Tuning a minibinder against a fungal LYR protein

The starting design is a 77-residue helical minibinder that lays its first and third helices against a Complex 1 LYR protein domain-containing protein from Basidiomycota, shown here as what may be a single domain. All structures and binding effects below are model predictions, not experimental findings.

Target sequence: MAGNLTRQRALALYKELRQLGRDYPDPAYDFNGRVRRLFEKNRNLTDRDEIEKALRMGEYIKKETLALYSLRKYRHLKRMYPDSMSDP

Starting design: EKILKIAKKIMKLIEKGDTSSPDTMKKALEELEKLYEFLEKEIKKTENEFNKPPLEVLLKIVREEIKDYKEKWKKAN

Predicted starting complex, target first:
């Protein structure tokens, strides 16, 4: 049971990271290829502590990538609508 | 966490530059230059293939904002 739930978490996280990679700000950076290699490296892990550590690494990557996307969106909106972004 | 904090700092500095006095613009530019130097040091310290590229993206953004601030500063003076 614990192994099955962990696999479901890993697959869901992988899917989320692939979606984020579509919008990565640096098109020369192969985000999806790096994510694929990371998950392939970790797919044979059987130790629960190592699996959880790998999942936390993936969740960290997700959060950091979302922060970059938010900054890019803010800058884009600011350039398009400079007066409207001055409002609180 | 680190990237989020830096991203929020950049957004705050952009806001200061657009709505503020020449003195506030000067302070915002100084903080952007300090942030640029900080990011350069962090990039050199970082070898993780997932941690380094976000820092490099932030460095490029800070460089662009510094350029924009210098152009605004020249117009204001």
């Amino acid at each position: 049971m614990a192994g099955n739930l962990t696999r479901q978490r890993a697959l869901a996280l992988y899917k989320e990271l692939r979606q984020l990679g579509r919008d990565y700000p640096d098109p020369a950076y192969d985000f999806n290829g790096r994510v694929r290699r990371l998950f392939e490296k970790n797919r044979n892990l059987t130790d629960r502590d190592e699996i959880e550590k790998a999942l936390r690494m993936g969740e960290y990557i997700k959060k950091e990538t979302l922060a970059l996307y938010s900054l890019r969106k803010y800058r884009h909106l600011k350039r398009m609508y400079p007066d409207s972004m001055s409002d609180p | 966490e680190k990237i989020l904090k830096i991203a929020k700092k950049i957004m705050k500095l952009i806001e200061k530059g657009d709505t503020s006095s020449p003195d506030t613009m000067k302070k915002a530019l100084e903080e952007l230059e300090k942030l640029y130097e900080f990011l350069e040091k962090e990039i050199k310290k970082t070898e993780n293939e997932f941690n380094k590229p976000p820092l490099e993206v932030l460095l490029k953004i800070v460089r662009e904002e510094i350029k924009d601030y210098k152009e605004k500063w020249k117009k204001a003076n």

The binder's helix 1 runs along a target helix, from the target's Glu64 past Leu68, Leu71 and Tyr74 to Lys78. Helix 3 lies alongside, reaching from the target's Tyr29 and Arg34 to Arg75. Each mutant is made from the best design so far, the parent sequence, and compared with it.

1. The first mutant combines E49K and I61V in helix 3. The binder's Glu49 forms a salt bridge with the target's Arg34 and a backbone hydrogen bond to Tyr29, while its Ile61 rests on the target's Leu71 and Arg75. The pair is predicted to be unfavorable for binding and is dropped. No reliable pose emerges. A lysine facing arginine could be repelled, and valine could leave a gap, but either might be responsible.

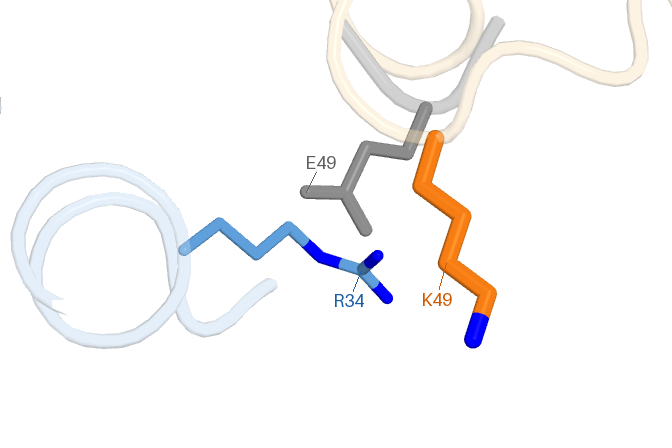
E49K beside the target's Arg34, with the old side chain in gray, the new one in orange and target residues in blue. Only one of the repeated predictions is pictured each time, with dashes for its possible hydrogen bonds; only those that persist from model to model count as bonds in the text.

2. Next come N51I and P53N. The binder's Asn51 only grazes the target's Tyr60, and Pro53 sits against the target's Tyr29. In this binder, the mutations boost predicted binding, and both join the parent sequence. Ile51 packs against the target's Tyr60 and Glu64, while Asn53 keeps the Tyr29 contact and hydrogen-bonds to Tyr24 and Asp26 in a target loop. Extra nonpolar contact and the new hydrogen bonds are both plausible sources of the gain.

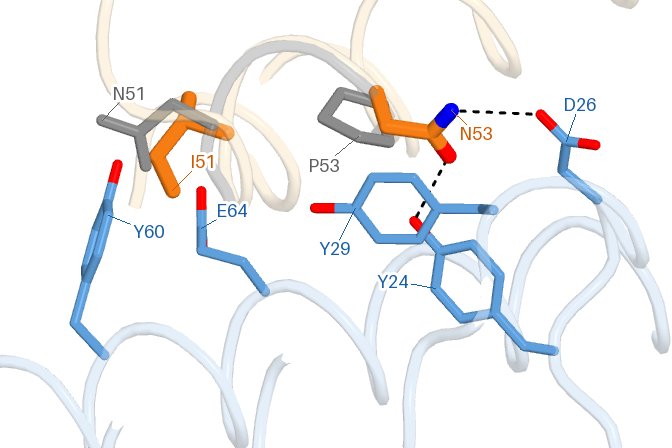
N51I and P53N with the target's Tyr24, Asp26, Tyr29, Tyr60 and Glu64.

3. P54M replaces a binder proline that now just brushes the target's Tyr24 and Leu68. Bearing this substitution, the binder is predicted to bind much more strongly, so Met54 is carried forward. It reaches the target's Tyr24, Glu64, Thr65 and Leu68. The long, flexible side chain probably fills a hollow between loop and helix that proline left open, and removing a proline may also suit the binder's own helix.

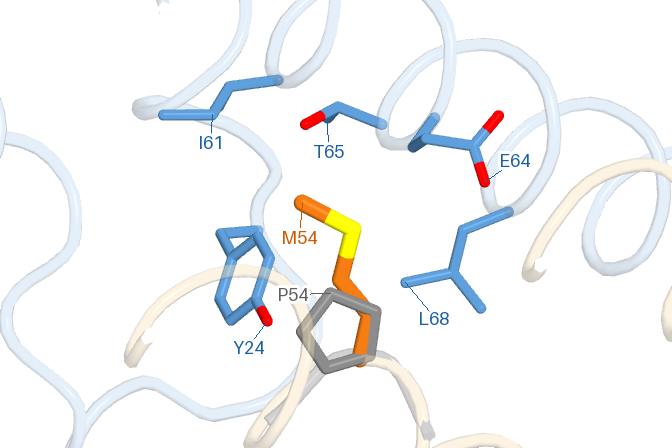
P54M among the target's Tyr24, Ile61, Glu64, Thr65 and Leu68.

4. L4T changes a leucine in helix 1 that leans on the target's Ala67. The mutation seems not to matter for predicted binding, and the parent stays. Thr4 still touches Ala67 and adds hydrogen bonds to the target's Glu64. These may simply offset the smaller nonpolar surface, since polar groups must give up water to pair with each other.

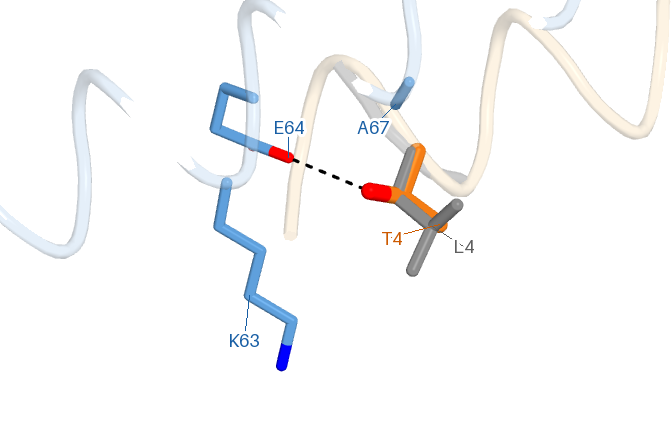
L4T near the target's Lys63, Glu64 and Ala67.

5. This mutant pairs I14F with N53L. The binder's Ile14 lies against the target's Tyr74, and Asn53 hydrogen-bonds to the target's Tyr24 and Asp26. Per the model, binding moves sharply downward, and neither mutation is kept. The complex has no dependable pose. Leucine's side chain cannot make asparagine's hydrogen bonds, and phenylalanine may crowd Tyr74, but the two effects cannot be separated.

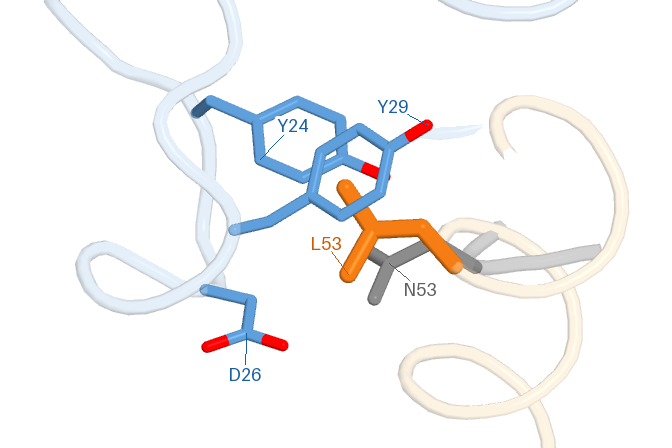
N53L, overlaid on the parent's pose, with the target's Tyr24, Asp26 and Tyr29.

6. N53S revisits the same asparagine and its bonds to the target loop, together with E64T, which replaces a binder glutamate salt-bridged to the target's Arg75. The combination is unfavorable for predicted binding and is set aside. Ser53 bonds to Tyr24 but no longer to Asp26, and Thr64 hardly reaches Arg75. Each shorter side chain gives up a polar partner, so both may contribute.

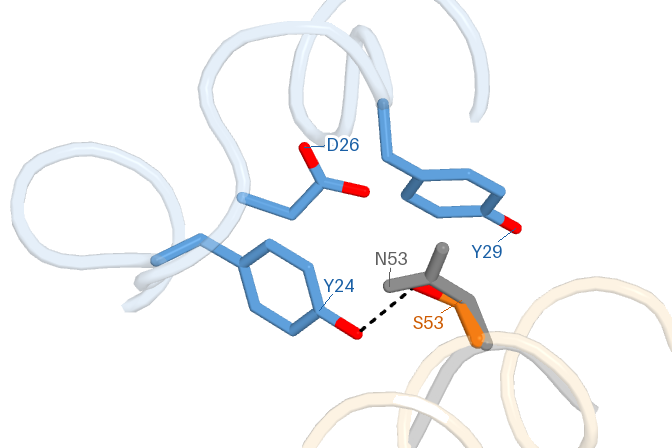
N53S facing the target's Tyr24, Asp26 and Tyr29.

7. M11F and F50Q alter one residue in each contacting helix. The binder's Met11 covers the target's Ser70, Leu71 and Tyr74, and Phe50 nestles among the target's Tyr29, Phe31, Arg34, Val35 and Ile61. Together they greatly reduce predicted binding, leaving the parent unchanged. Phe11 touches only Tyr74, and Gln50 loses Phe31, Arg34 and Val35. A polar amide is probably a poor filling for this largely hydrophobic pocket, though the thinner packing at position 11 could matter too.

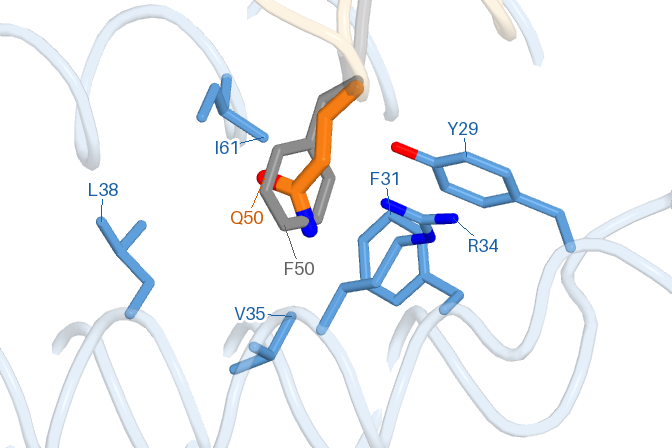
F50Q with the target's Tyr29, Phe31, Arg34, Val35, Leu38 and Ile61.

8. E65R changes the other binder glutamate that pairs with the target's Arg75. With this substitution, the binder is expected to bind far less strongly, so Glu65 stays. The model cannot place the mutant with confidence. The likely cause is charge reversal, which replaces a salt bridge with repulsion on a positive stretch of the target.

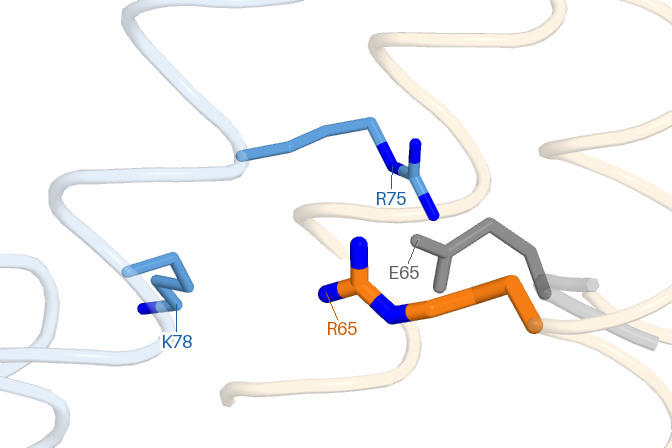
E65R, overlaid on the parent's pose, near the target's Arg75 and Lys78.

9. I14V and E15Q are neighbors in helix 1. Both original residues touch the target's Tyr74, and Glu15 also hydrogen-bonds to it and forms a salt bridge with the target's Lys78. The pair seems to make no real difference to computed binding and is not adopted. Val14 packs on Tyr74 and Lys78, while Gln15 only skims the target's Tyr74 and Met85. Glu15's polar contacts apparently add little, perhaps because they are exposed to water.

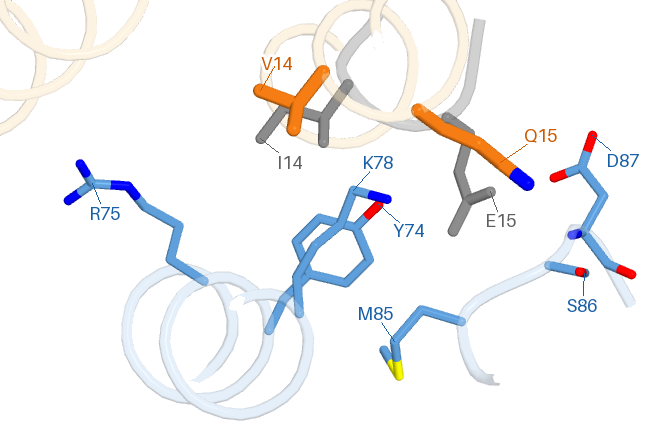
I14V and E15Q near the target's Tyr74, Arg75, Lys78 and Met85.

10. F50W comes with M54S. The binder's Phe50 occupies the pocket by the target's Phe31 and Val35, and Met54 spans the target's Tyr24, Glu64, Thr65 and Leu68. Modelled binding moves downward, and the parent is retained. Trp50 keeps the phenylalanine's contacts and adds the target's Leu38, but Ser54 touches only Leu68, and the binder's Asn53 loses its bond to Asp26. Given the effect of P54M, lost packing at position 54 is the likelier cause, though tryptophan is not tested alone.

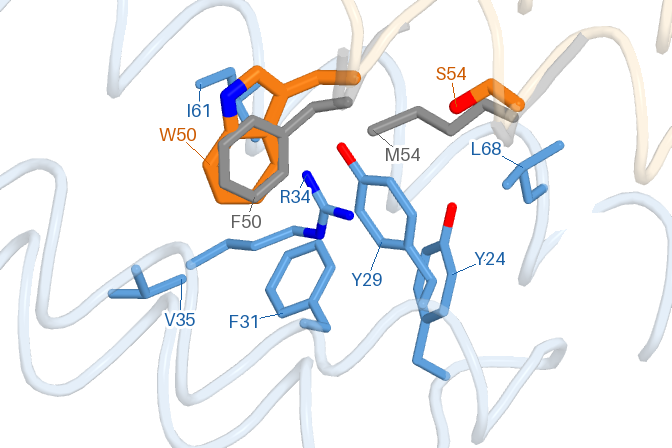
F50W and M54S with the target's Tyr24, Tyr29, Phe31, Arg34, Val35, Ile61 and Leu68.

11. Here M11F is joined by I61K. The binder's Met11 and Ile61 both contact the target's Leu71, with Met11 also on Ser70 and Tyr74, and Ile61 on Arg75. The pair is strongly unfavorable for predicted binding and is discarded. Phe11 holds only Leu71, Lys61 finds no stable partner, and the binder's Ile14 slips off Tyr74. A rigid ring may fit less well than methionine, and lysine brings positive charge near Arg75. Neither is tested by itself.

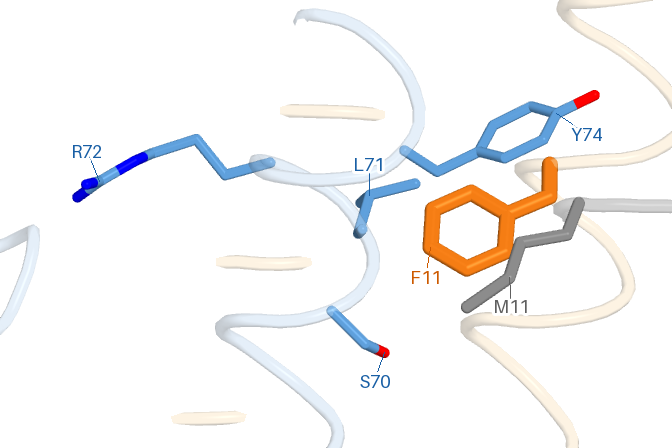
M11F beside the target's Ser70, Leu71, Arg72 and Tyr74.

12. L58F enlarges a helix 3 leucine that sits on the target's Leu68. In this binder, it sharply reduces predicted binding, so Leu58 remains. Phe58 touches both Leu68 and Leu71, but the binder's Ala7 loses Leu71 and its Met54 loses the target's Tyr24. The ring probably overfills a snug site and displaces its neighbors.

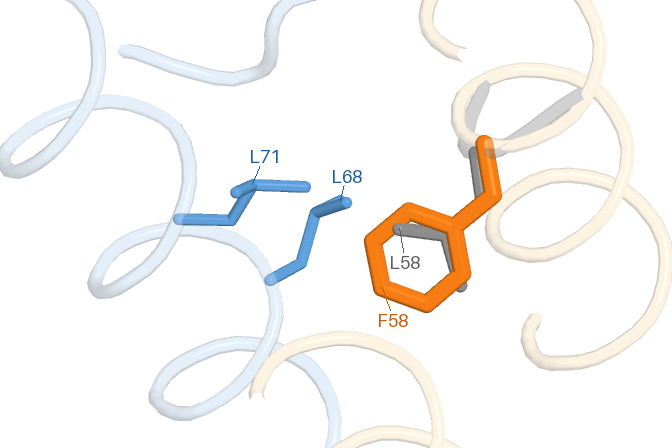
L58F against the target's Leu68 and Leu71.

13. I14V now appears alone, trimming the binder isoleucine that rests on the target's Tyr74. The mutant is predicted to bind with essentially unchanged strength, and the parent stands. Val14 keeps Tyr74 and also touches Lys78, suggesting that either branched side chain covers this patch adequately.

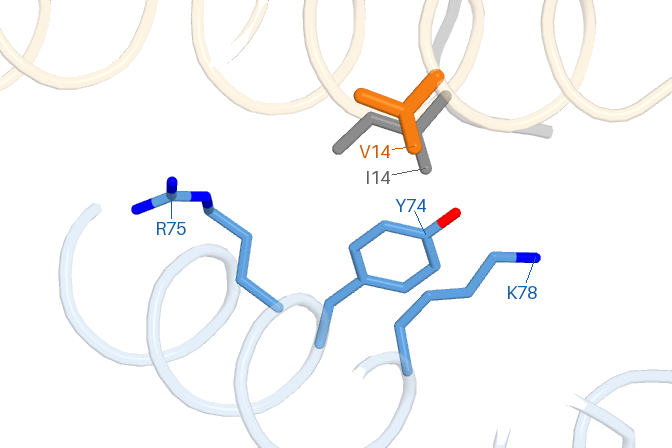
I14V with the target's Tyr74, Arg75 and Lys78.

14. E15D and D18I change two binder acids that form salt bridges with the target's Lys78, with Glu15 also bonded to Tyr74. They seem not to matter for modelled binding and are not carried forward. Asp15 keeps the hydrogen bond and salt bridge, while Ile18 packs against Lys78. Contact with lysine's carbon chain may make up for the lost charge pair.

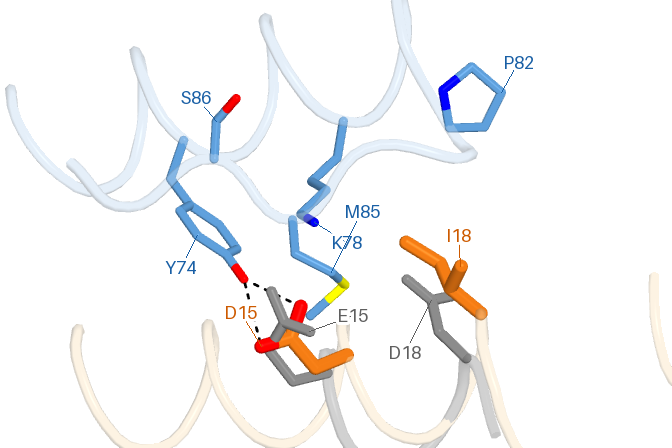
E15D and D18I near the target's Tyr74, Lys78, Pro82, Met85 and Ser86.

15. The next mutant carries E1G and E15S. The binder's Glu1 makes a backbone hydrogen bond to the target's Glu64, and Glu15 engages the target's Tyr74 and Lys78. Per the model, binding moves upward, and both mutations enter the parent sequence. Gly1 lies only loosely by the target's Tyr60 and Glu64, Ser15 grazes Tyr74, and the binder's Ile14 regains contact with Arg75. The contacts do not readily explain the gain. Removing a negative charge near the target's Glu64 might help, but neither mutation is isolated.

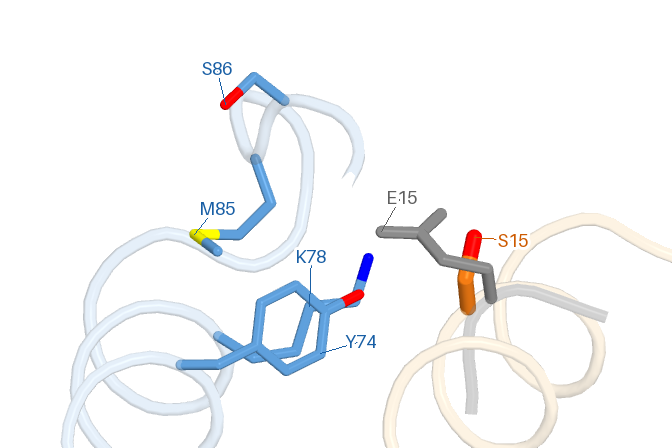
E15S near the target's Tyr74, Lys78, Met85 and Ser86.

16. N53H replaces the binder asparagine that bonds to the target's Tyr24 and Asp26 and rests on Tyr29. It is predicted to be neutral for binding, so Asn53 stays. His53 preserves those interactions and also packs against Asp26. Considered alongside the leucine and serine mutants, this suggests that the site favors a polar side chain able to reach both loop residues.

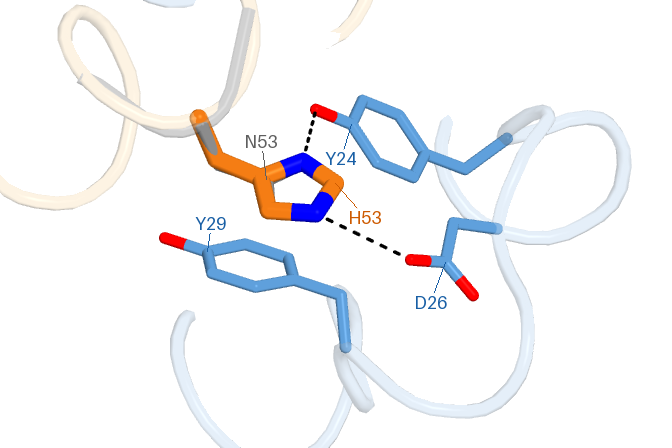
N53H with the target's Tyr24, Asp26 and Tyr29.

17. G1K is paired with D68W. The binder's Gly1 is only marginally in touch with the target's Tyr60 and Glu64, and its Asp68 has no lasting target contact. The mutations reduce predicted binding and are left behind. Lys1 is just as loosely engaged as glycine, and Trp68 finds no partner, so the contacts offer no clear explanation.

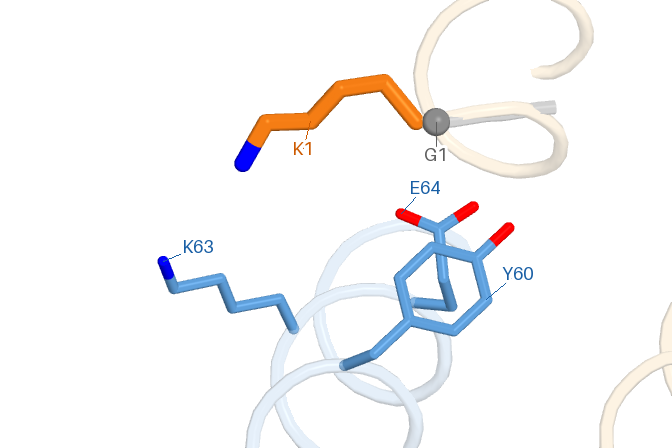
G1K near the target's Tyr60, Lys63 and Glu64.

18. I51E and E65T both fall in helix 3. The binder's Ile51 lies on the target's Tyr60 and Glu64, and Glu65 pairs with the target's Arg75. Bearing these substitutions, the binder is predicted to bind much less strongly, and the parent is kept. Glu51 contacts the target's Met57 instead, Thr65 touches the target's Leu71 and Arg72 with no salt bridge, and the binder's Asp18 loses its bridge to Lys78. Repulsion between Glu51 and the target's Glu64 could contribute, as could the missing acid at position 65.

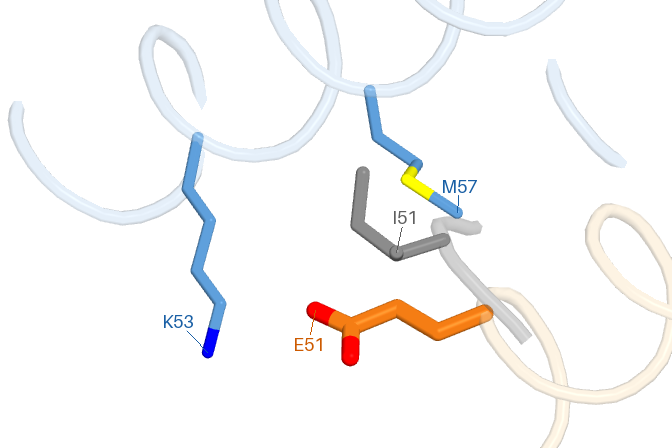
I51E, with the parent laid onto the mutant's pose, near the target's Lys53 and Met57.

The best design overall is mutant 15, which carries E1G, E15S, N51I, P53N and P54M. It has a confidently modelled interface and is predicted to bind far better than the starting design.

Final design: GKILKIAKKIMKLISKGDTSSPDTMKKALEELEKLYEFLEKEIKKTENEFIKNMLEVLLKIVREEIKDYKEKWKKAN

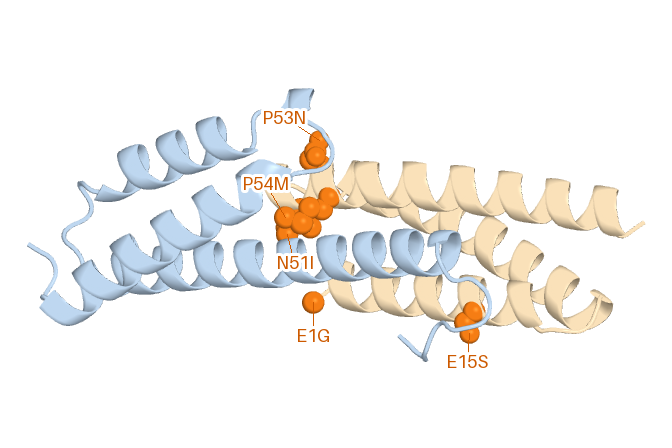
The final complex, with the target in pale blue, the binder in pale orange and side chains that differ from the start as orange spheres.

For this target, the predictions favor a closely fitted hydrophobic center. The binder's Ile3, Ala7, Ile10, Met11, Val57, Leu58 and Ile61 cover the target's Leu68 and Leu71. A long, flexible nonpolar residue at binder position 54 bridges the target's Tyr24 and Leu68, and methionine there is the clearest single gain. The best design also has an aromatic ring at 50 for the pocket around the target's Phe31 and Val35, and isoleucine at 51 against Tyr60.

Around that center, the predictions favor asparagine or histidine at binder position 53 for the target's Tyr24 and Asp26, and acids at 64 and especially 65 for the target's Arg75. Positions 4, 15 and 18 look more forgiving, and 14 accepts isoleucine or valine. The clearest things to avoid are phenylalanine at 58 and arginine at 65. On weaker evidence from paired mutations, the predictions also discourage phenylalanine at 11, lysine at 49, glutamine at 50, an acid at 51, leucine or serine at 53, serine at 54, and valine or lysine at 61.